# An antibody Fv against an XRE family transcriptional regulator

The target is an XRE family transcriptional regulator from Comamonadaceae: MSTASLIEEAAKKAGSLRKLGLMLEIPAGNLTQMKQGKRHCNARTRARLAEIAGQDPTRAILEAFSEDLDDQDEIQKGAKQMLQAMLDAFPNRS

The starting Fv, numbered sequentially along each chain, is: VH: EVQLVESGGGLVQPGGSLRLSCAASGFTISRYLIHWVRQAPGKGLEWVAYINIKTGIKSYADSVKGRFTISADTSKNTAYLQMNSLRAEDTAVYYCARSKIAYGDDTGFDYWGQGTLVTVSS VL: DIQMTQSPSSLSASVGDRVTITCRASQSISSYLAWYQQKPGKAPKLLIYSASSLQSGVPSRFSGSGSGTDFTLTISSLQPEDFATYYCQQDFLIPSTFGQGTKVEIK

Predicted structure:
Amino acid sequence: MSTASLIEEAAKKAGSLRKLGLMLEIPAGNLTQMKQGKRHCNARTRARLAEIAGQDPTRAILEAFSEDLDDQDEIQKGAKQMLQAMLDAFPNRS
Amino acid sequence: EVQLVESGGGLVQPGGSLRLSCAASGFTISRYLIHWVRQAPGKGLEWVAYINIKTGIKSYADSVKGRFTISADTSKNTAYLQMNSLRAEDTAVYYCARSKIAYGDDTGFDYWGQGTLVTVSS
Amino acid sequence: DIQMTQSPSSLSASVGDRVTITCRASQSISSYLAWYQQKPGKAPKLLIYSASSLQSGVPSRFSGSGSGTDFTLTISSLQPEDFATYYCQQDFLIPSTFGQGTKVEIK
């Protein structure tokens, strides 16, 4: 689930983006910037968003780290591939 | 050592198409937001579009939405602006610029190219 | 859309003068504001980011202040090389928007 989608879902659960910002102790403007891709959403915040949105926080942490890795760096590309394999194997109990 | 170089500007008739390139050196474009900003002759600055290459998020000014497409090729470290259905009001110098993806106190476009002139005239 | 209104549109000042340019947003933009200098035939150059932070390589005579809707760029002692047009920019909401510019002439 994308950072933007997580923030939107968490805001629905909280009642508004402003209320979500109060819960997270993050300015609502910074949450807007994260939705727009202009501001980094760190793994801790992504996990908190996932928890509020009813998503798995551990999966959200793995997704955050995968998004931070640079495909143009050979070492980071390998790590990103490993994280994606972990996400593909992550239990989504169906 | 950070540098952005635009190319692809020129004279085109209304309804025509043009593709601008923004070649980056001294940094990896996927680590930044890449913007296009235009300036009509004797006028101010108008933001046109940006791309976040890592997330795939793109956004456009209403004046160009549906006609312009921003993209990037990370293997060439280059961003592009495809401009279709060009109009006289699109006549401007087109700049590419970068901004940091904010972690804290980080806004503003810190590096700009020299600009490339697009003239739309019959 | 957030409108950015600069004041004045132009000014003339002497070397050594303190120059103040203001920028007003039509709604709160917190501190998501930048200031640029543009000389004729050149690309804009970032001076101030996040309303008050000085960009690397920019002389300390430039400073920015403000939050919310009212922002100020100050040049503490105007130099001959400061002849240029200055723009403020909000990057809080899409579309990002610029002020109309302030032309500073030195005489």

All structures and outcomes here are computed predictions, with no laboratory measurement behind them.

## CDR-H1, CDR-L3 and CDR-H2

Trial 1 combines heavy-chain S30H with light-chain D91K and I94T. Beforehand, S30 hydrogen-bonds to target Q72, D91 forms a salt bridge with target K38, and I94 rests against target Q36. Predicted affinity is lower, and the swaps are dropped. H30 bonds to target D70 and T94 to target K38, but the salt bridge is gone. Placing one lysine near another is a plausible cause, though the swaps are not separated here.

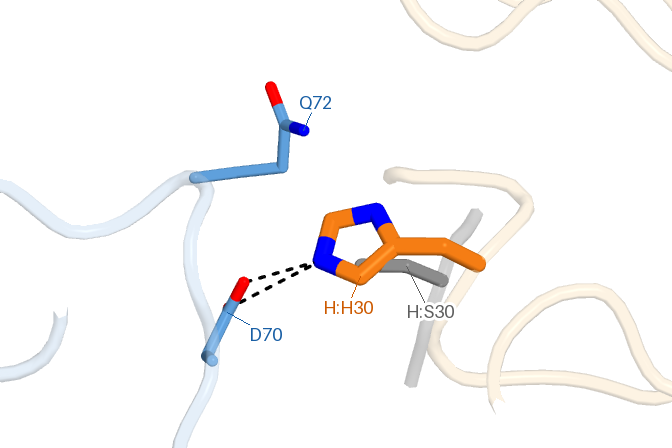
Heavy-chain S30H beside target D70 and Q72, with the old side chain gray, the new one orange and target residues blue. Each close-up shows one of several predicted models, with close polar atoms joined by dashes; the description keeps to bonds found in a majority of the models.

Trial 2 makes light-chain F92I, replacing a residue that lies against target G29 and bonds through its backbone to target Q33. The variant is predicted to bind about as well as the start, which stays in place. Isoleucine only grazes this surface, suggesting that the aromatic ring contributes little.

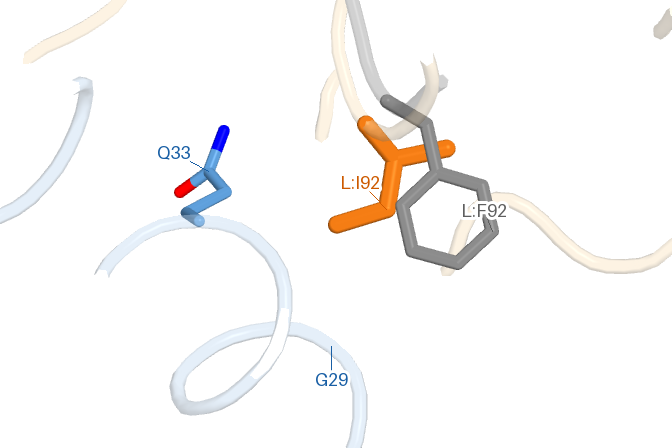
Light-chain F92I near target G29 and Q33.

Trial 3 takes heavy-chain S30H alone, replacing the serine bonded to target Q72. Predicted affinity is essentially unchanged, and the swap is not kept. Histidine bonds to target D70 and leans on Q72, while heavy-chain T74 loses its backbone bond to target Q72. This apparently even trade points to the light-chain swaps as the trouble in trial 1.

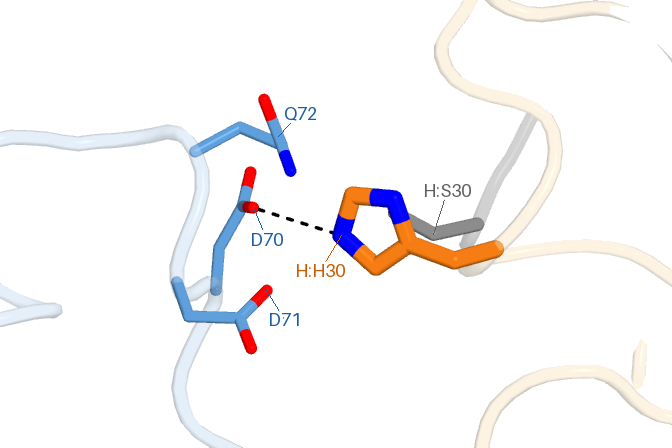
Heavy-chain S30H with target D70, D71 and Q72.

Trial 4 is heavy-chain Y50T in CDR-H2, where tyrosine hydrogen-bonds to the backbone of target Q36 and lies against target K38. The modelled interface deteriorates sharply, so tyrosine stays. The variant cannot be placed reliably on the target. Threonine also has a hydroxyl, but is probably too short to reach that backbone or cover the lysine.

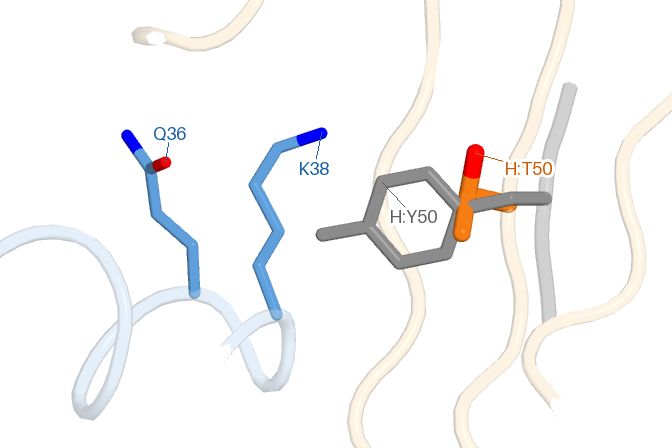
Heavy-chain Y50T with target Q36 and K38.

## CDR-H3 and its neighbours around target G37 to H40

Trial 5 joins heavy-chain A102R and Y103E with light-chain F92I. A102 makes backbone-to-backbone bonds with target K38 and H40 and touches R39; Y103 rests on target H40, and F92 on target G29. Predicted affinity is higher, and this becomes the best design so far.

R102 keeps the backbone pairing despite the nearby positive charge of target K38. E103 still touches target H40 and adds a backbone bond to target R39, while I92 makes only glancing contact. Light-chain D91 moves its backbone bond from target Q33 to K38, and light-chain Y32 leaves target N30 and Q33. Since F92I was neutral alone, the CDR-H3 pair probably matters, but neither swap can be credited individually.

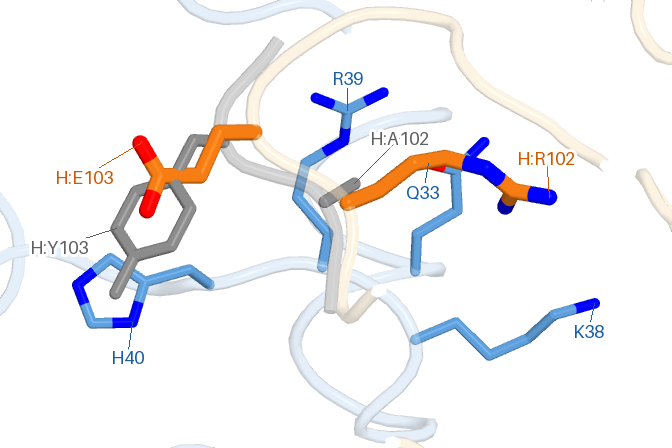
Heavy-chain A102R and Y103E with target Q33, K38, R39 and H40.

Trial 6, heavy-chain E103D, shortens the residue that touches target H40 and bonds through its backbone to target R39. The variant is predicted to bind worse and is discarded. Aspartate keeps the contact but loses the bond, and heavy-chain R102 now has its charge near target R39 instead of K38. Glutamate's extra length may help the loop settle against this basic patch.

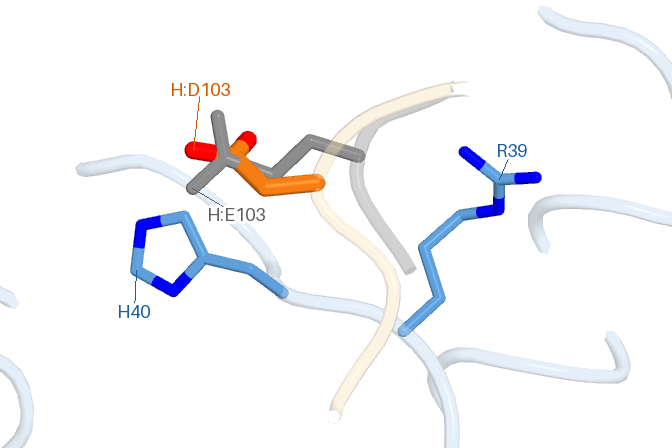
Heavy-chain E103D beside target R39 and H40.

Trial 7 combines heavy-chain L33R and G104Y with light-chain I94W. L33 touches target K38, the G104 backbone bonds to target R39, and I94 touches target Q36. Predicted affinity is far lower, and none is kept. There is no dependable model of the new contacts, but added bulk and a positive charge beside target K38 could both contribute.

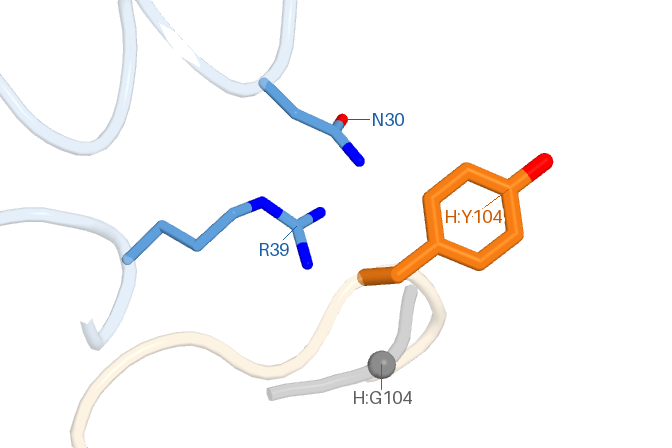
Heavy-chain G104Y, laid onto the earlier design's pose, with target N30 and R39.

Trial 8 makes heavy-chain N52K, K54R and T55N in CDR-H2. N52 and K54 bond to the backbones of target G37 and D68 respectively, and T55 brushes target E67. The modelled interface deteriorates, and the set is dropped. Both bonds survive and only the faint contact at position 55 disappears, so the contacts leave the loss unexplained.

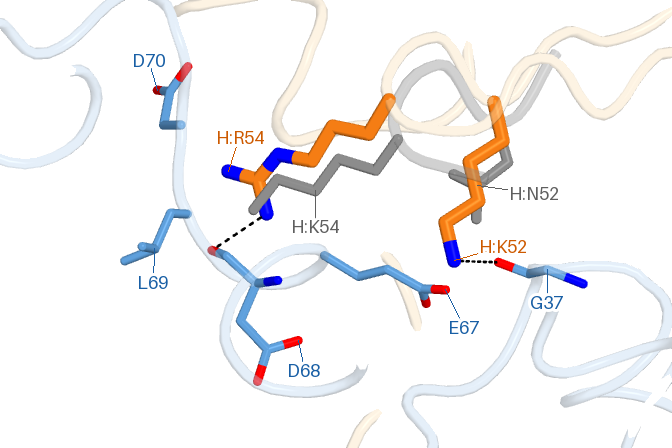
Heavy-chain K54R and N52K with target G37 and E67 to D70.

Trial 9 brings together heavy-chain R102Q and E103Y and light-chain Y32D. R102 pairs with the target backbone at K38 and H40, while the E103 backbone and Y32 both bond to target R39. This combination is predicted to bind much worse and is set aside. Q102 keeps the pairing and bonds to target R39, Y103 loses its bond, and D32 merely grazes target Q33. The lost bonds may matter, but the three effects cannot be told apart here.

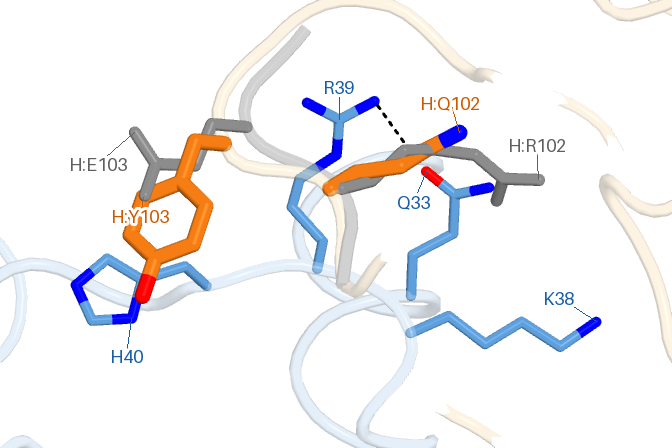
Heavy-chain R102Q and E103Y with target Q33, K38, R39 and H40.

## Heavy-chain contacts with target Q36 to R39

Trial 10 is heavy-chain I57S, at a side chain resting on target Q36. Predicted affinity hardly moves, and isoleucine is retained. Serine only skims target K35 to G37, so close packing here seems dispensable.

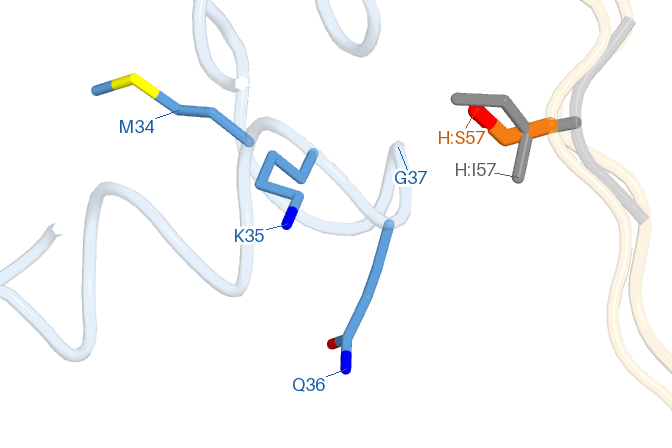
Heavy-chain I57S beside target M34 to G37.

Trial 11, heavy-chain G104W, replaces the glycine whose backbone bonds to target R39. The variant is predicted to bind worse, so glycine stays. Tryptophan loses the bond and scarcely meets the arginine. Its large ring probably keeps the loop from approaching as before.

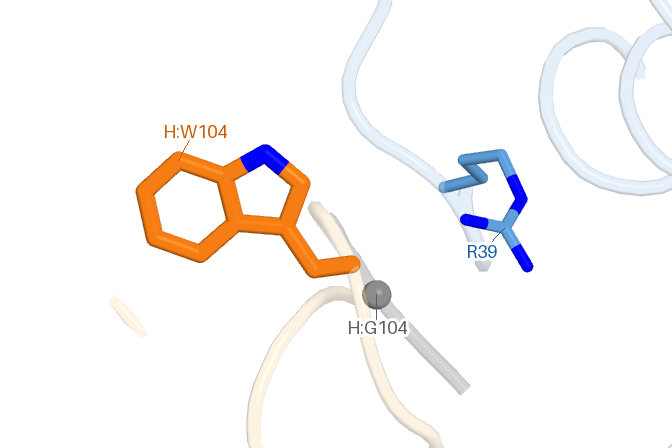
Heavy-chain G104W beside target R39.

Trial 12 makes heavy-chain T28N, L33E and Y50P. T28 touches target Q72, L33 and Y50 both meet target K38, and Y50 also bonds to target Q36. Predicted affinity is much lower, and the swaps are rejected. No trustworthy complex emerges. Removing Y50 is a likely cause given trial 4, which leaves the other two swaps hard to judge.

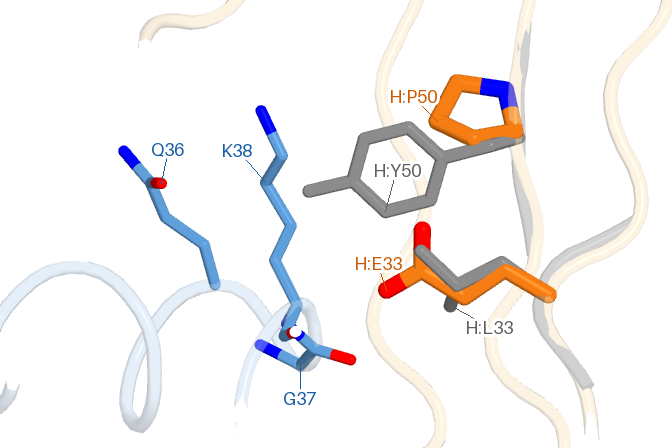
Heavy-chain L33E and Y50P with target Q36, G37 and K38.

Trial 13 tries heavy-chain G104D, again at the glycine bonded to target R39. The modelled interface holds level, and the swap is not adopted. Aspartate preserves that backbone bond, although heavy-chain E103 loses its own, and heavy-chain K54 and T55 settle against target D68 and E67. The position seems to accept a small side chain, with no net benefit from the negative charge.

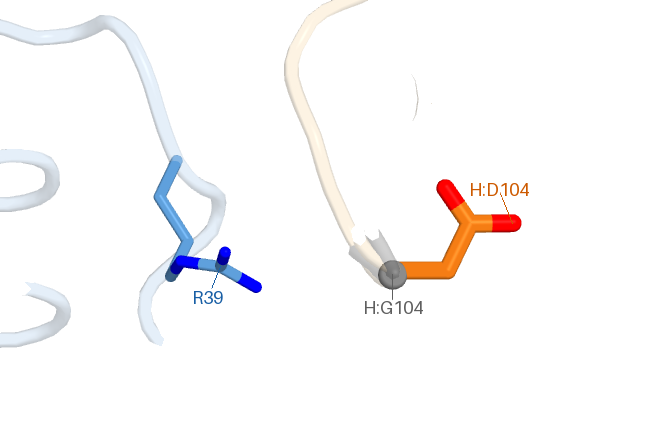
Heavy-chain G104D beside target R39.

## CDR-H2 and the light-chain loops

Trial 14 combines heavy-chain S30N and I57L with light-chain I94Y. In the best design so far, S30 bonds to target D70, and both isoleucines touch target Q36. The modelled interface deteriorates greatly, and none carries forward. N30 has no lasting contact, L57 and Y94 still meet target Q36, and Y94 reaches target K38 as heavy-chain Y50 loses touch with it. The new tyrosine may crowd Y50 away from the lysine, though no single swap tests this.

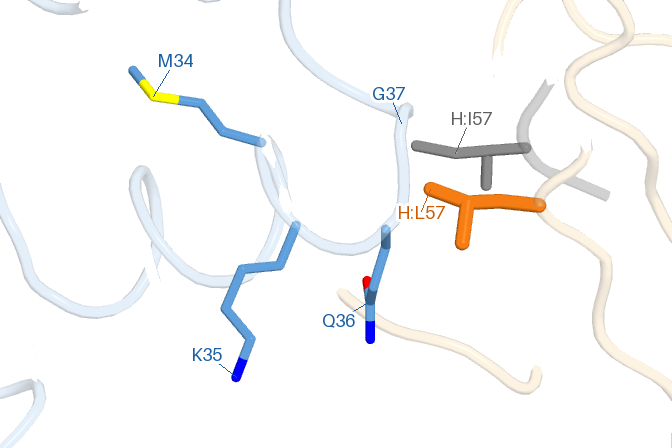
Heavy-chain I57L beside target M34 to G37.

Trial 15 is heavy-chain N52R, where asparagine sits against target G37 and bonds to its backbone. Predicted affinity is lower, so asparagine remains. Arginine keeps both contacts, but heavy-chain E103 loses its bond to target R39, and the charge of heavy-chain R102 comes near that same residue. Together with trial 8, this suggests that a long, positive side chain fits poorly beside an already basic target loop.

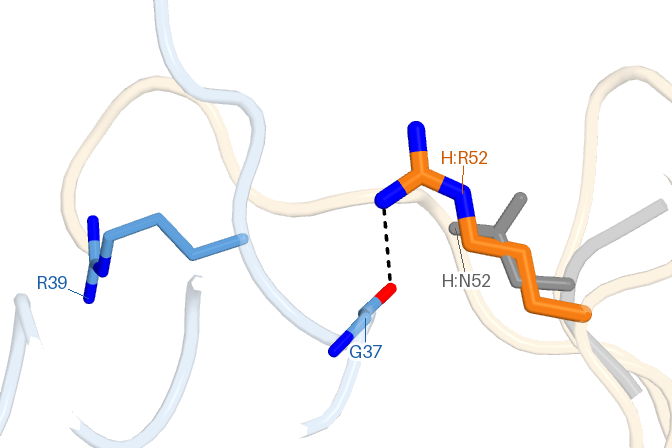
Heavy-chain N52R with target G37 and R39.

Trial 16 makes light-chain I92Y, at a residue that only brushes target Q33 and K38. The variant is predicted to bind about equally well and is not taken forward. Tyrosine makes the same faint contacts, consistent with a tolerant position at the rim.

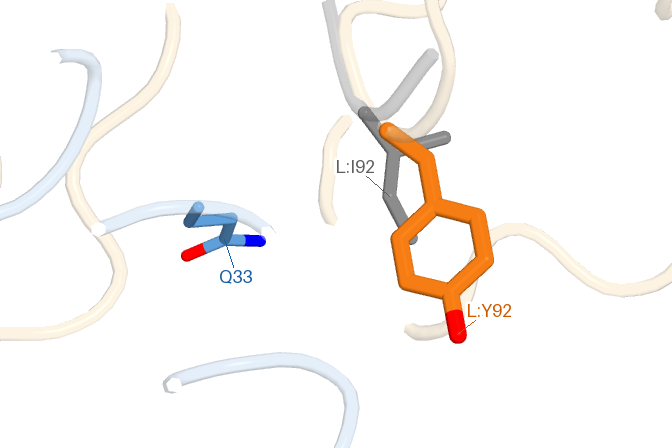
Light-chain I92Y near target Q33.

Trial 17 takes light-chain Y32D alone, replacing the CDR-L1 tyrosine bonded to target R39. The modelled interface improves, making this the best design so far. Aspartate just grazes target Q33, and both the tyrosine's bond and that of heavy-chain E103 to target R39 disappear, so direct contacts do not explain the gain. Longer-range attraction to target K38 and R39 might. The result also implicates the heavy-chain pair in the large loss of trial 9.

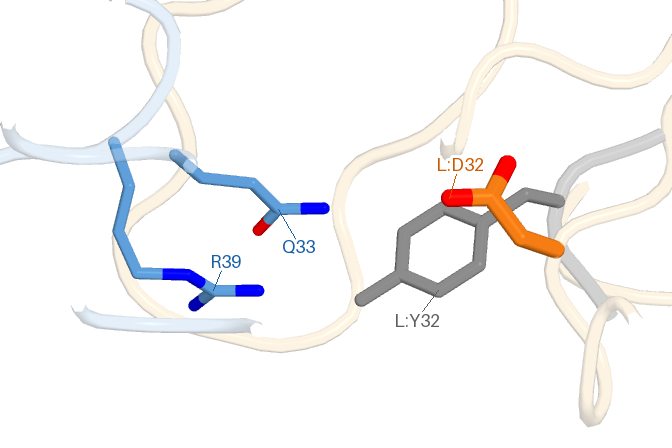
Light-chain Y32D with target Q33 and R39.

Trial 18 is light-chain D91S, where aspartate holds target K38 through both a salt bridge and a backbone bond. Predicted affinity is lower, and aspartate stays. Serine keeps the backbone bond but loses the salt bridge. As trial 1 also suggested, the negative charge probably matters here.

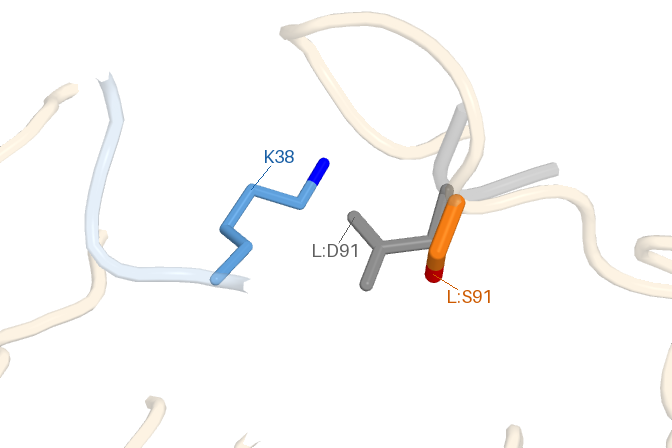
Light-chain D91S beside target K38.

## The whole interface

The best design overall comes from trial 17 and carries heavy-chain A102R and Y103E with light-chain Y32D and F92I. It is predicted to bind far better than the start, with moderate confidence in the modelled interface.

Its sequence is: VH: EVQLVESGGGLVQPGGSLRLSCAASGFTISRYLIHWVRQAPGKGLEWVAYINIKTGIKSYADSVKGRFTISADTSKNTAYLQMNSLRAEDTAVYYCARSKIREGDDTGFDYWGQGTLVTVSS VL: DIQMTQSPSSLSASVGDRVTITCRASQSISSDLAWYQQKPGKAPKLLIYSASSLQSGVPSRFSGSGSGTDFTLTISSLQPEDFATYYCQQDILIPSTFGQGTKVEIK

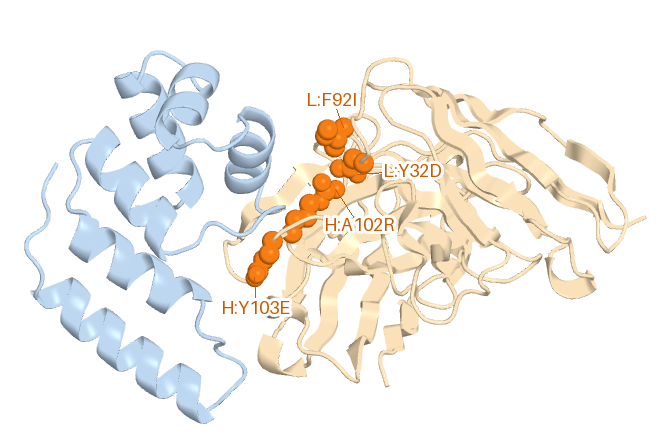
The final complex, with the target pale blue, the binder pale orange and side chains that differ from the start as orange spheres.

The predictions favor a binder built around target Q36 to H40, with K38 at the centre. That lysine is best met by an acid at light-chain 91, with heavy-chain L33 and Y50 lying against it and the tyrosine also reaching the backbone of target Q36. Beside target G37, a compact, neutral asparagine is preferred at heavy-chain 52.

In CDR-H3, the favored arrangement pairs backbone with backbone along the target loop, using heavy-chain R102 and E103 together and a small residue at 104. Aspartate is preferred to tyrosine at light-chain 32. Charge matching alone is an incomplete guide, since the best design keeps an arginine near target K38 and R39, and aspartate does not stand in for glutamate at heavy-chain 103. Heavy-chain 30 and 57 and light-chain 92 tolerate the single swaps tried.

For predicted affinity, the changes to avoid are removing heavy-chain Y50 or the charge of light-chain D91, putting a long basic residue at heavy-chain 52, and placing a large ring at heavy-chain 104. Large rings at light-chain 94 are also suspect, although they appear only alongside other swaps.